# A minibinder against a Clostridium tellurite resistance protein

Target, a tellurite resistance protein from Clostridium (possibly a single domain): MLLFELNKEESRAFMRLVSEFVTVDKKINKEEKSVIEKYLNKLNMNKEEINEISHTEAIEILDKSEDKIKNMVYFELLGVALIDGDYETSEVDYLEEVADKFNISRATKIALANYYFDVDKMKNKSEEEVKEKLIKILN

Starting binder, 84 residues: MSEEEEDEEFVEELSKAIDEAEKGGEKSVDNLKQILFHVFRKLERHPSKIFRYFYRMLLKADDKEDLIMIARFLRRFLERRRRR

Predicted structure:
């Protein structure tokens, strides 16, 4: 969704984390490939740019970003984790490490998870109402 | 007792515990936490990703507001599971 604009460095860092996350369980499926391609297209990036930055560099870049950007990155990763519906310990561990590094509050994590759980109930609401609710959680 | 009947009992128990915690009753937060752990453990055999995410949040939660929000999730989770 990427509600807030990422600068070039933030975009590269974000794509590195997404790429690592979708491969963390070493199960490759069509939905994970589609996720990577969707973000690359939205960010106007090519696949080769993902590997130009290390994990450590990606974390350092995003750690210096505004809290709303860190919250948004976490939100996007959480959304990726929830695609398949079954739990995976490695995905949860990765999310916890990111949240700890970015100092994402527990209240924010709970609110974002509730957002995703409630999304089916929001399908009758306007796109604007859904977006405004999410903006409030991220700020 | 059927799973459906057990889920209904958990929903009612959670509703009461949430209400008591919101009112600020004595030991209400501790009671809410005990009920949450009981229900989460009972349901953990084949948990969804979102269910497991909230369970891990419960393990770290000490704040009343966080526990109430987790309890609201669990109640909705049981209600949705029941209607399937």
């Amino acid at each position: 969704m990427l509600l807030f604009e990422l600068n070039k460095e933030e975009s590269r860092a974000f794509m590195r984390l997404v790429s690592e996350f979708v491969t963390v369980d070493k199960k490759i499926n069509k939905e994970e490939k589609s996720v990577i391609e969707k973000y690359l297209n939205k960010l106007n990036m090519n696949k080769e740019e993902i590997n130009e930055i290390s994990h450590t560099e990606a974390i350092e870049i995003l750690d210096k970003s505004e809290d709303k950007i860190k919250n948004m990155v976490y939100f996007e990763l959480l959304g990726v984790a929830l695609i398949d519906g079954d739990y995976e310990t490695s995905e949860v561990d990765y999310l916890e490490e990111v949240a700890d590094k970015f100092n994402i509050s527990r209240a924010t994590k709970i609110a974002l998870a509730n957002y995703y759980f409630d999304v089916d109930k929001m399908k009758n609401k306007s796109e604007e109402e859904v977006k405004e609710k999410l903006i409030k959680i991220l700020n | 007792m059927s799973e459906e009947e057990e889920d209904e009992e958990f929903v009612e128990e959670l509703s009461k515990a949430i209400d008591e915690a919101e009112k600020g009753g004595e030991k209400s937060v501790d009671n809410l936490k005990q009920i949450l752990f009981h229900v989460f453990r009972k349901l953990e055999r084949h948990p969804s990703k979102i269910f497991r995410y909230f369970y891990r949040m419960l393990l770290k939660a000490d704040d009343k507001e966080d526990l109430i929000m987790i309890a609201r999730f669990l109640r909705r989770f049981l209600e949705r599971r029941r209607r399937r």

The site on the target combines a loop (Gly85 to Glu88), nearby helical residues such as Leu78, Leu82 and Val92, and a helix running through Arg106, Ile110 and Phe117. The binder meets it mainly with its third and fourth helices. All structures and binding changes here are a model's predictions, not observations. Each design mutates the parent, meaning the best binder so far.

## The faces of helices 3 and 4

The first design, p.Tyr53Met in helix 3 with p.Arg76His in helix 4, is predicted to weaken binding greatly. In the parent, Tyr53 hydrogen-bonds to target Tyr74, while Arg76 hydrogen-bonds to target Asn114 and forms a salt bridge with Asp118. The variant cannot be placed reliably, so its own contacts are unknown.

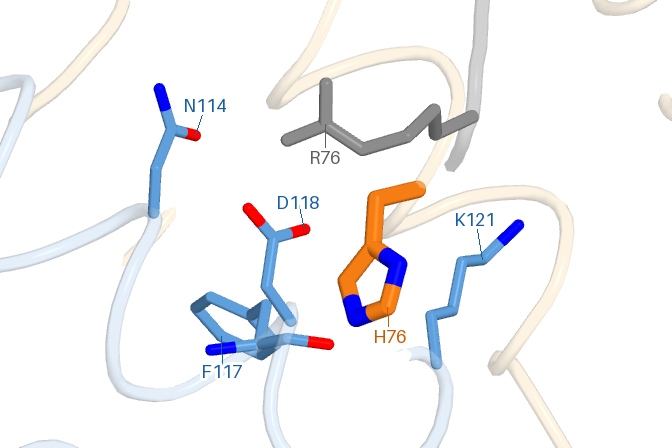
p.Arg76His by target Asn114, Phe117 and Asp118, with the old side chain gray, the new one orange and target residues blue. The close-ups each come from a single predicted structure, whose polar contacts are dashed; some don't hold up in repeat predictions, and the text doesn't count them.

Pairing p.Ser48Asn with p.Met69Tyr is expected to reduce affinity sharply. Ser48, in the loop before helix 3, only grazes target Gly85, and Met69 in helix 4 rests on target Ile110. A rigid ring may fit worse than flexible methionine, but no dependable structure emerges to confirm it.

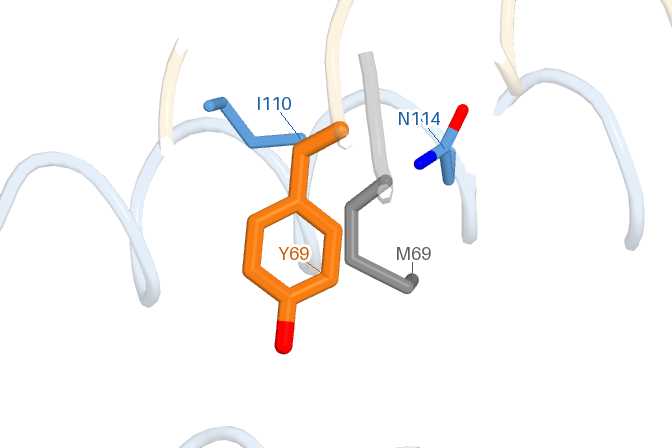
p.Met69Tyr beside target Ile110 and Asn114.

With p.Phe54Leu in helix 3 and p.Arg76Ser, the design scores below the parent. Leucine loses the ring's steady contact with target Ala113 and Asn114, and serine gives up arginine's hydrogen bond and salt bridge. Both seem too short.

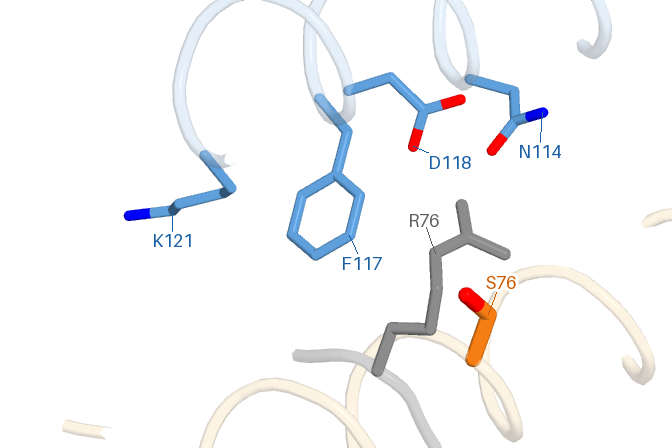
p.Arg76Ser near target Asn114, Phe117 and Asp118.

Together, p.Arg56Lys in helix 3 and p.Arg80Tyr in helix 4 are predicted to destabilize the complex severely. The parent's Arg56 pairs with target Asp93 and Glu96, and its Arg80 bonds to the backbone of target Phe117. Although lysine keeps the charge, the binding mode becomes uncertain.

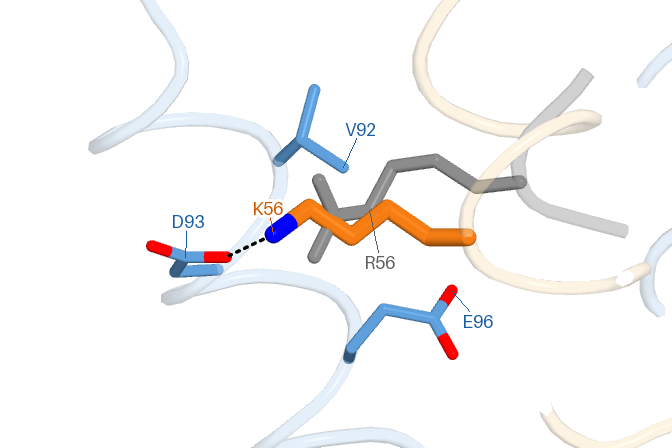
p.Arg56Lys facing target Val92, Asp93 and Glu96.

The combination of p.Tyr53Phe and p.Lys60Asp, both in helix 3, is predicted to strengthen binding and becomes the parent. Phe53 gives up target Tyr74, keeps Leu78, Lys109 and Ala113, and gains Tyr87. This largely nonpolar patch may suit a ring without a hydroxyl. Asp60 loses the salt bridge to target Glu96 but keeps a backbone hydrogen bond to Arg106. Neither mutation can be credited separately.

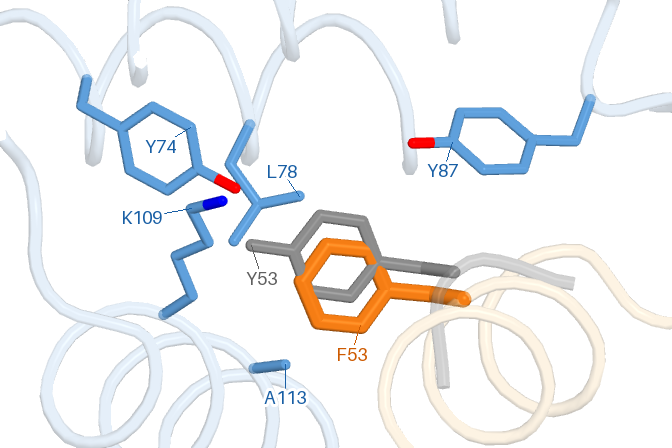
p.Tyr53Phe among target Tyr74, Leu78, Tyr87, Lys109 and Ala113.

## Along the target helix from Arg106 to Phe117

A design carrying p.Arg56His, p.Phe73Tyr and p.Arg76Gln scores far below the new parent. His56 still touches target Val92, and Tyr73 in helix 4 still lies against target Phe117. The clearest loss is at neutral Gln76, which holds neither Asn114 nor Asp118 of the target.

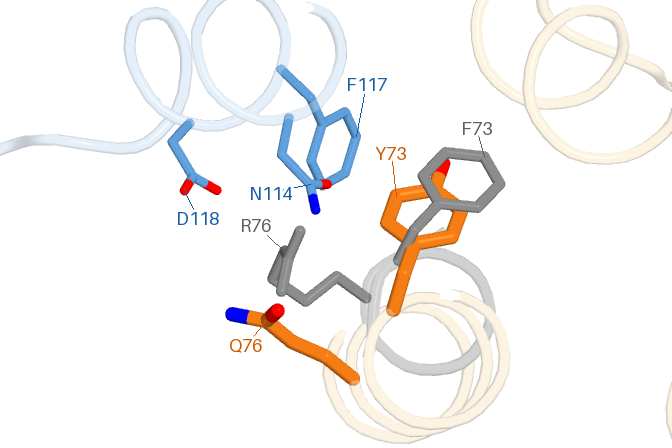
p.Phe73Tyr and p.Arg76Gln by target Asn114, Phe117 and Asp118.

A large drop in affinity is expected from p.Ala61Tyr, p.Ile70Val and p.Arg80Phe. In the parent, loop residue Ala61 brushes target Arg106, Ile70 in helix 4 meets target Ile110, and Arg80 pairs with target Asp118. With no trustworthy model of this complex, the cause stays open.

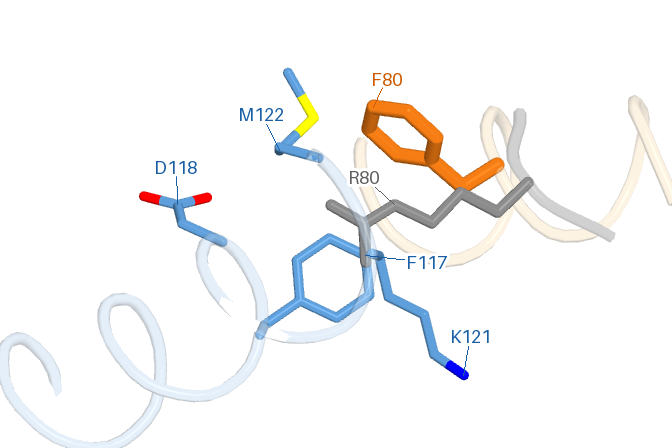
p.Arg80Phe near target Phe117, Asp118, Lys121 and Met122.

The set p.Arg52Tyr, p.Asp60Leu and p.Asp66Glu scores about level with the parent and is not kept. Tyr52 in helix 3 lies against target Tyr87 as arginine did. Leu60 retains the backbone bond to target Arg106, and Glu66 in helix 4 preserves the salt bridge to it.

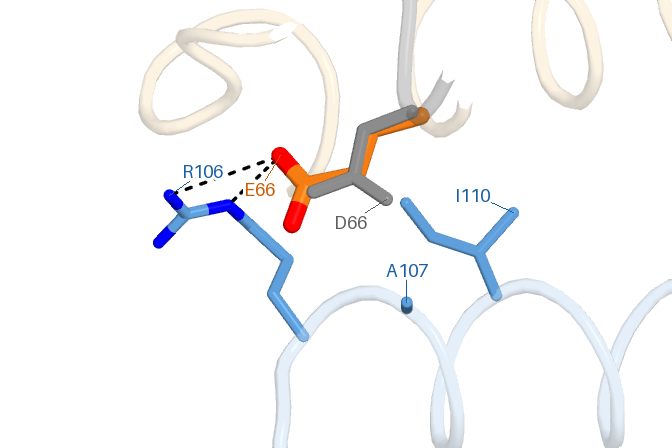
p.Asp66Glu beside target Arg106, Ala107 and Ile110.

Combining p.Lys49Arg in helix 3 with p.Phe54Leu is predicted to weaken binding greatly. The parent's Lys49 reaches into the target loop, bonding to the backbone of Ala81 and Asp86 and pairing with Asp84 and Glu91. Arginine's broader tip may not fit, but Phe54's ring is also gone and the variant's placement is uncertain.

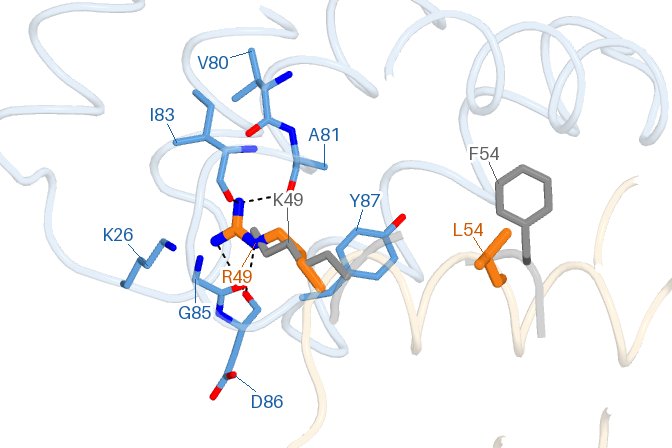
p.Lys49Arg and p.Phe54Leu, with target Ala81, Gly85, Asp86 and Tyr87.

Affinity is expected to fall steeply with p.Arg56Met, p.Asp66Ser and p.Phe73Tyr. Met56 and Tyr73 keep their contacts with target Val92 and Phe117. Short, uncharged Ser66 loses its salt bridge to target Arg106 and most of its packing. Binder Asp63 takes up that pairing, apparently without making up the loss.

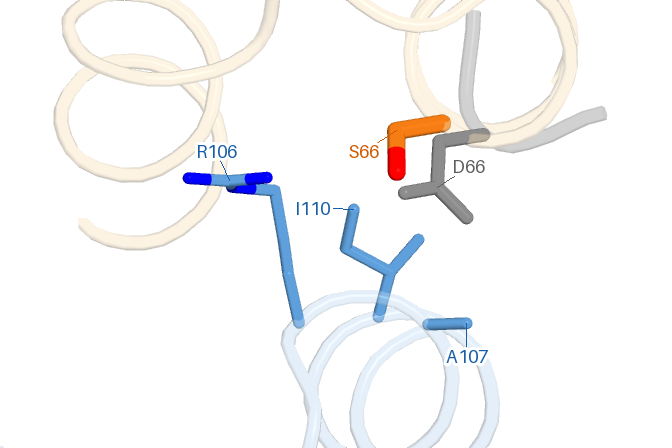
p.Asp66Ser opposite target Arg106, Ala107 and Ile110.

The pair p.Ala61Lys and p.Arg76Ile scores far below the parent and finds no well-defined position on the target. Lysine would add positive charge near target Arg106, and isoleucine cannot reproduce arginine's polar bonds to target Asn114 and Asp118. Either could contribute.

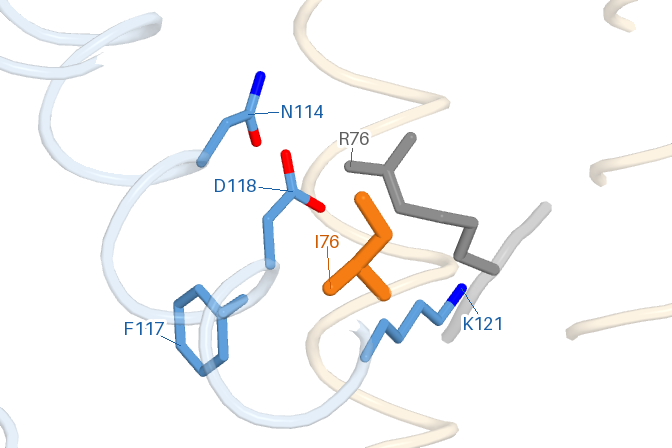
p.Arg76Ile by target Asn114, Phe117 and Asp118.

## The target loop and the patch beside it

Introducing p.Lys49Ser and p.Met69Lys is predicted to destabilize the complex. Ser49 bonds to the backbone of target Asp86 and Tyr87 but loses the salt bridges to Asp84 and Glu91. Lys69 leans on target Ile110, which methionine only skims in this parent. The shallower hold on the loop is a plausible cause.

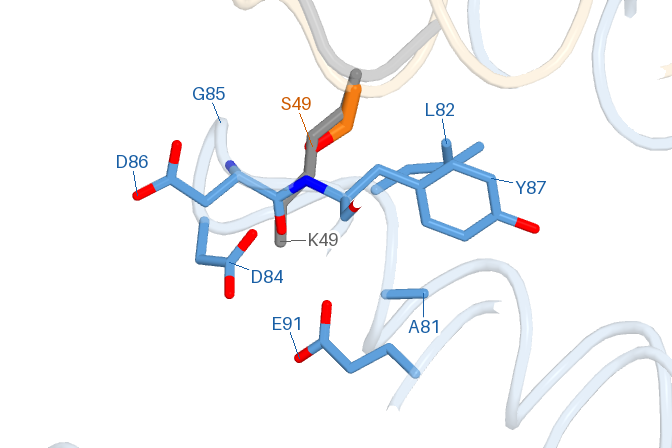
p.Lys49Ser at target Asp84, Gly85, Asp86, Tyr87 and Glu91.

With p.Phe53Trp and p.Arg76Ala, predicted binding weakens drastically. Tryptophan may crowd the space between target Leu78, Tyr87 and Ala113, while alanine removes the charge facing target Asp118. The model offers no reliable structure to check either idea.

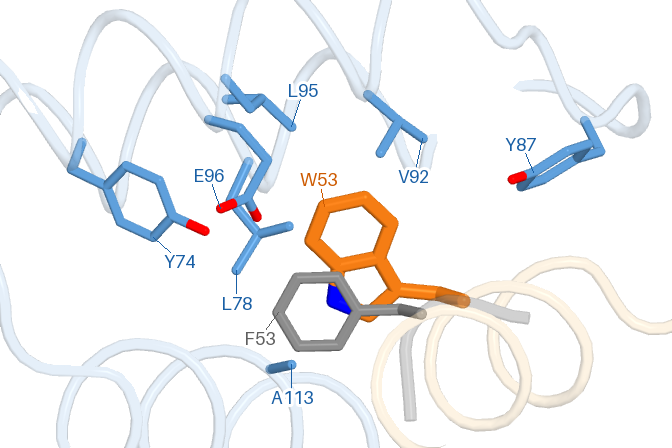
p.Phe53Trp near target Leu78, Tyr87, Val92 and Ala113.

Three mutations, p.Phe53Leu, p.Arg76Phe and p.Arg80Pro, are expected to reduce affinity greatly. They remove the ring on target Leu78 and both arginines paired with target Asp118, and proline may disrupt helix 4. How this variant would sit is unresolved.

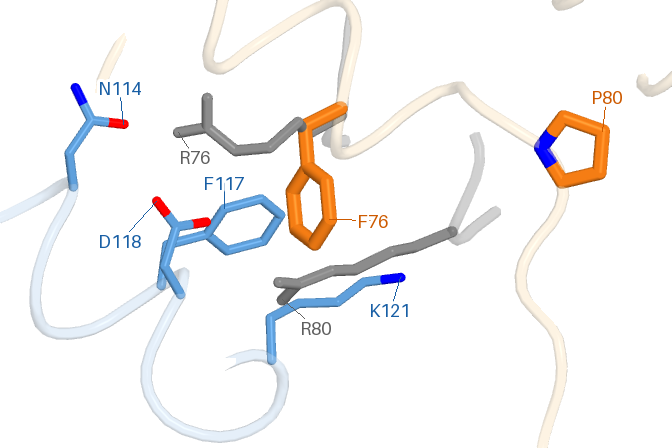
p.Arg76Phe and p.Arg80Pro, laid onto the parent's pose by target Asn114, Phe117 and Asp118.

## Around target Phe117 and Tyr87

Joining p.Ile50Tyr in helix 3 with p.Arg80Val is expected to enhance affinity, and this design becomes the parent. Tyr50 keeps target Leu82 and Phe117, trades Ala113 for Tyr116 and Lys121, and hydrogen-bonds to Asp120. A long ring with a polar tip appears to suit this mixed surface. Val80 gives up arginine's polar bonds and makes only light contact, so tyrosine is the likelier contributor, though it is not tested alone.

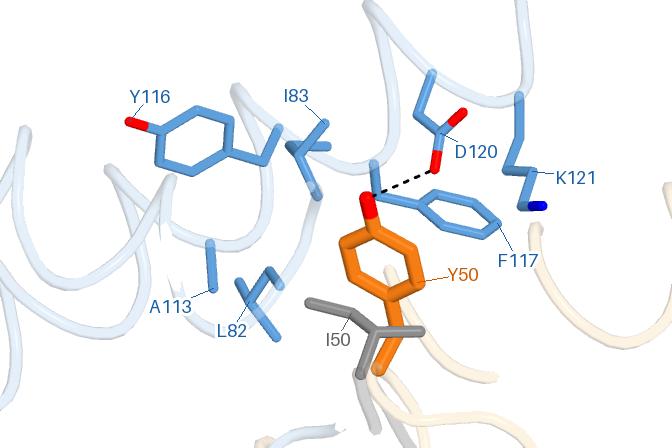
p.Ile50Tyr among target Leu82, Tyr116, Phe117, Asp120 and Lys121.

Predicted binding is essentially unchanged by p.Arg52Asn with p.Phe73Trp, and the parent stays. Asn52 still touches target Tyr87 but loses backbone hydrogen bonds to it and Asp86. Trp73 keeps target Phe117 and adds Asn114, which might offset that loss.

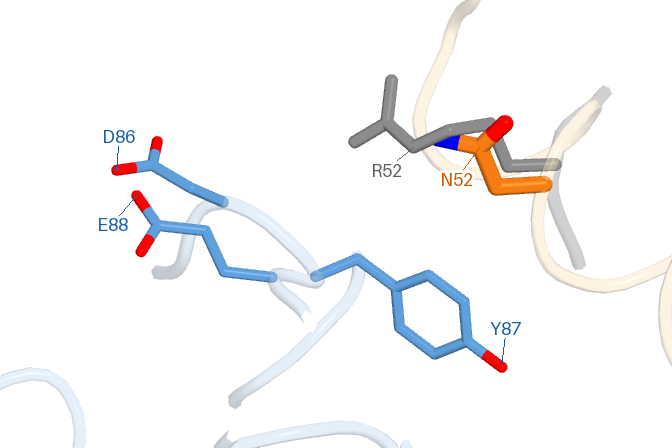
p.Arg52Asn beside target Asp86, Tyr87 and Glu88.

The design with p.Tyr50Leu, p.Phe53Tyr and p.Phe77Ala scores far below the parent. Leu50 no longer reaches target Tyr116, Asp120 or Lys121, and Ala77 in helix 4 offers target Phe117 only a methyl group. Tyr53 regains the hydrogen bond to target Tyr74, which apparently does not compensate.

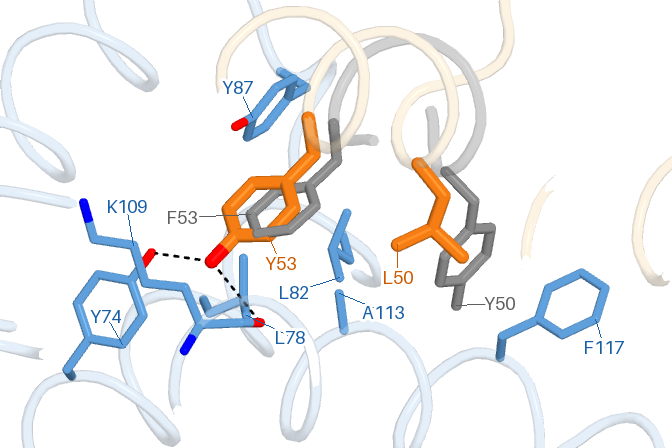
p.Phe53Tyr and p.Tyr50Leu with target Tyr74, Leu78, Leu82 and Phe117.

## Around target Ile110

Together, p.Met57His in helix 3, p.Asp60Lys and p.Asp66Glu are predicted to stabilize the complex and are carried forward. His57 keeps target Ile110 but leaves Lys109, and the restored Lys60 has little contact. Glu66 retains the salt bridge to target Arg106 and adds a bond to the backbone of Ala107, while binder Met69 settles onto target Ala107, Ile110 and Ala111. Glutamate's reach may help, but it also appears in an earlier design that scores level, so context seems to matter.

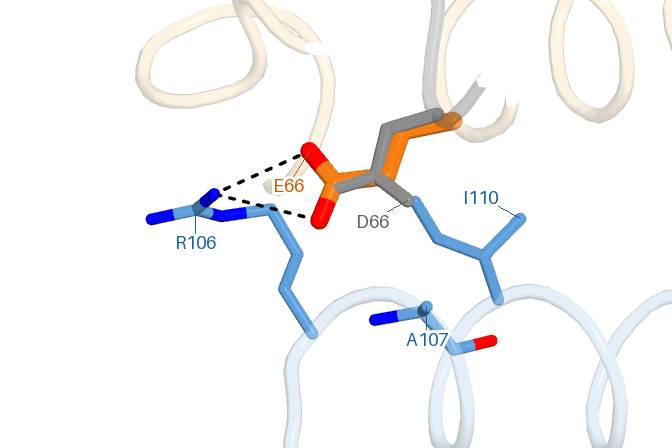
p.Asp66Glu against target Arg106, Ala107 and Ile110.

Applying p.Arg52Lys and p.Ile70Leu is predicted to weaken binding substantially. Lys52 loses the backbone bonds to target Asp86 and Tyr87 and the salt bridge to Glu88. Leu70 still meets target Ile110. Because tyrosine and asparagine at 52 are tolerated in earlier designs, leucine's different shape may matter, but the contacts do not explain so large a drop.

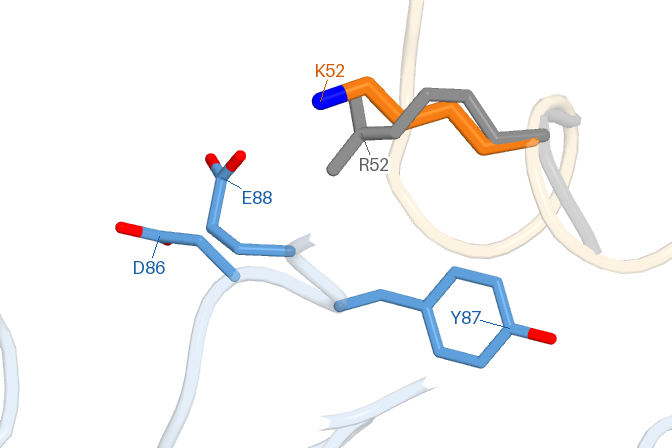
p.Arg52Lys beside target Asp86, Tyr87 and Glu88.

## What the predictions favor

The best design overall carries p.Ile50Tyr, p.Tyr53Phe, p.Met57His, p.Asp66Glu and p.Arg80Val. It scores far above the start, with a confidently modelled interface.

Its sequence: MSEEEEDEEFVEELSKAIDEAEKGGEKSVDNLKQILFHVFRKLERHPSKYFRFFYRHLLKADDKEELIMIARFLRRFLEVRRRR

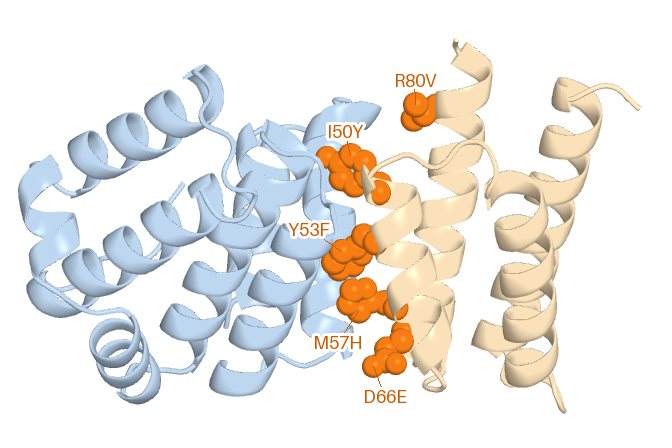
The final complex, with the target pale blue, the binder pale orange and side chains that differ from the start as orange spheres.

Mutations always come in groups, so these preferences are inferences. The predictions favor an aromatic center on binder helix 3: Tyr50 reaching from target Leu82 to Asp120, Phe53 on target Leu78 and Tyr87, and Phe54 over target Ala113. Helix 4 supplies nonpolar cover, with Met69 and Ile70 on target Ile110, and Phe73 and Phe77 on target Phe117.

Around that center, the predictions favor Lys49 in the target loop, an acid at 66 facing target Arg106, and Arg76 bridging target Asn114 and Asp118. Arg56, over target Val92, also looks worth keeping. Binder positions 52 and 60 accept more variety, and 80 can be small.

Avoid replacing Arg76, since all six designs that do so score below their parents. Shrinking the central rings, removing the charge at 49 or 66, and even conservative swaps at Ile70 also accompany weaker predicted binding.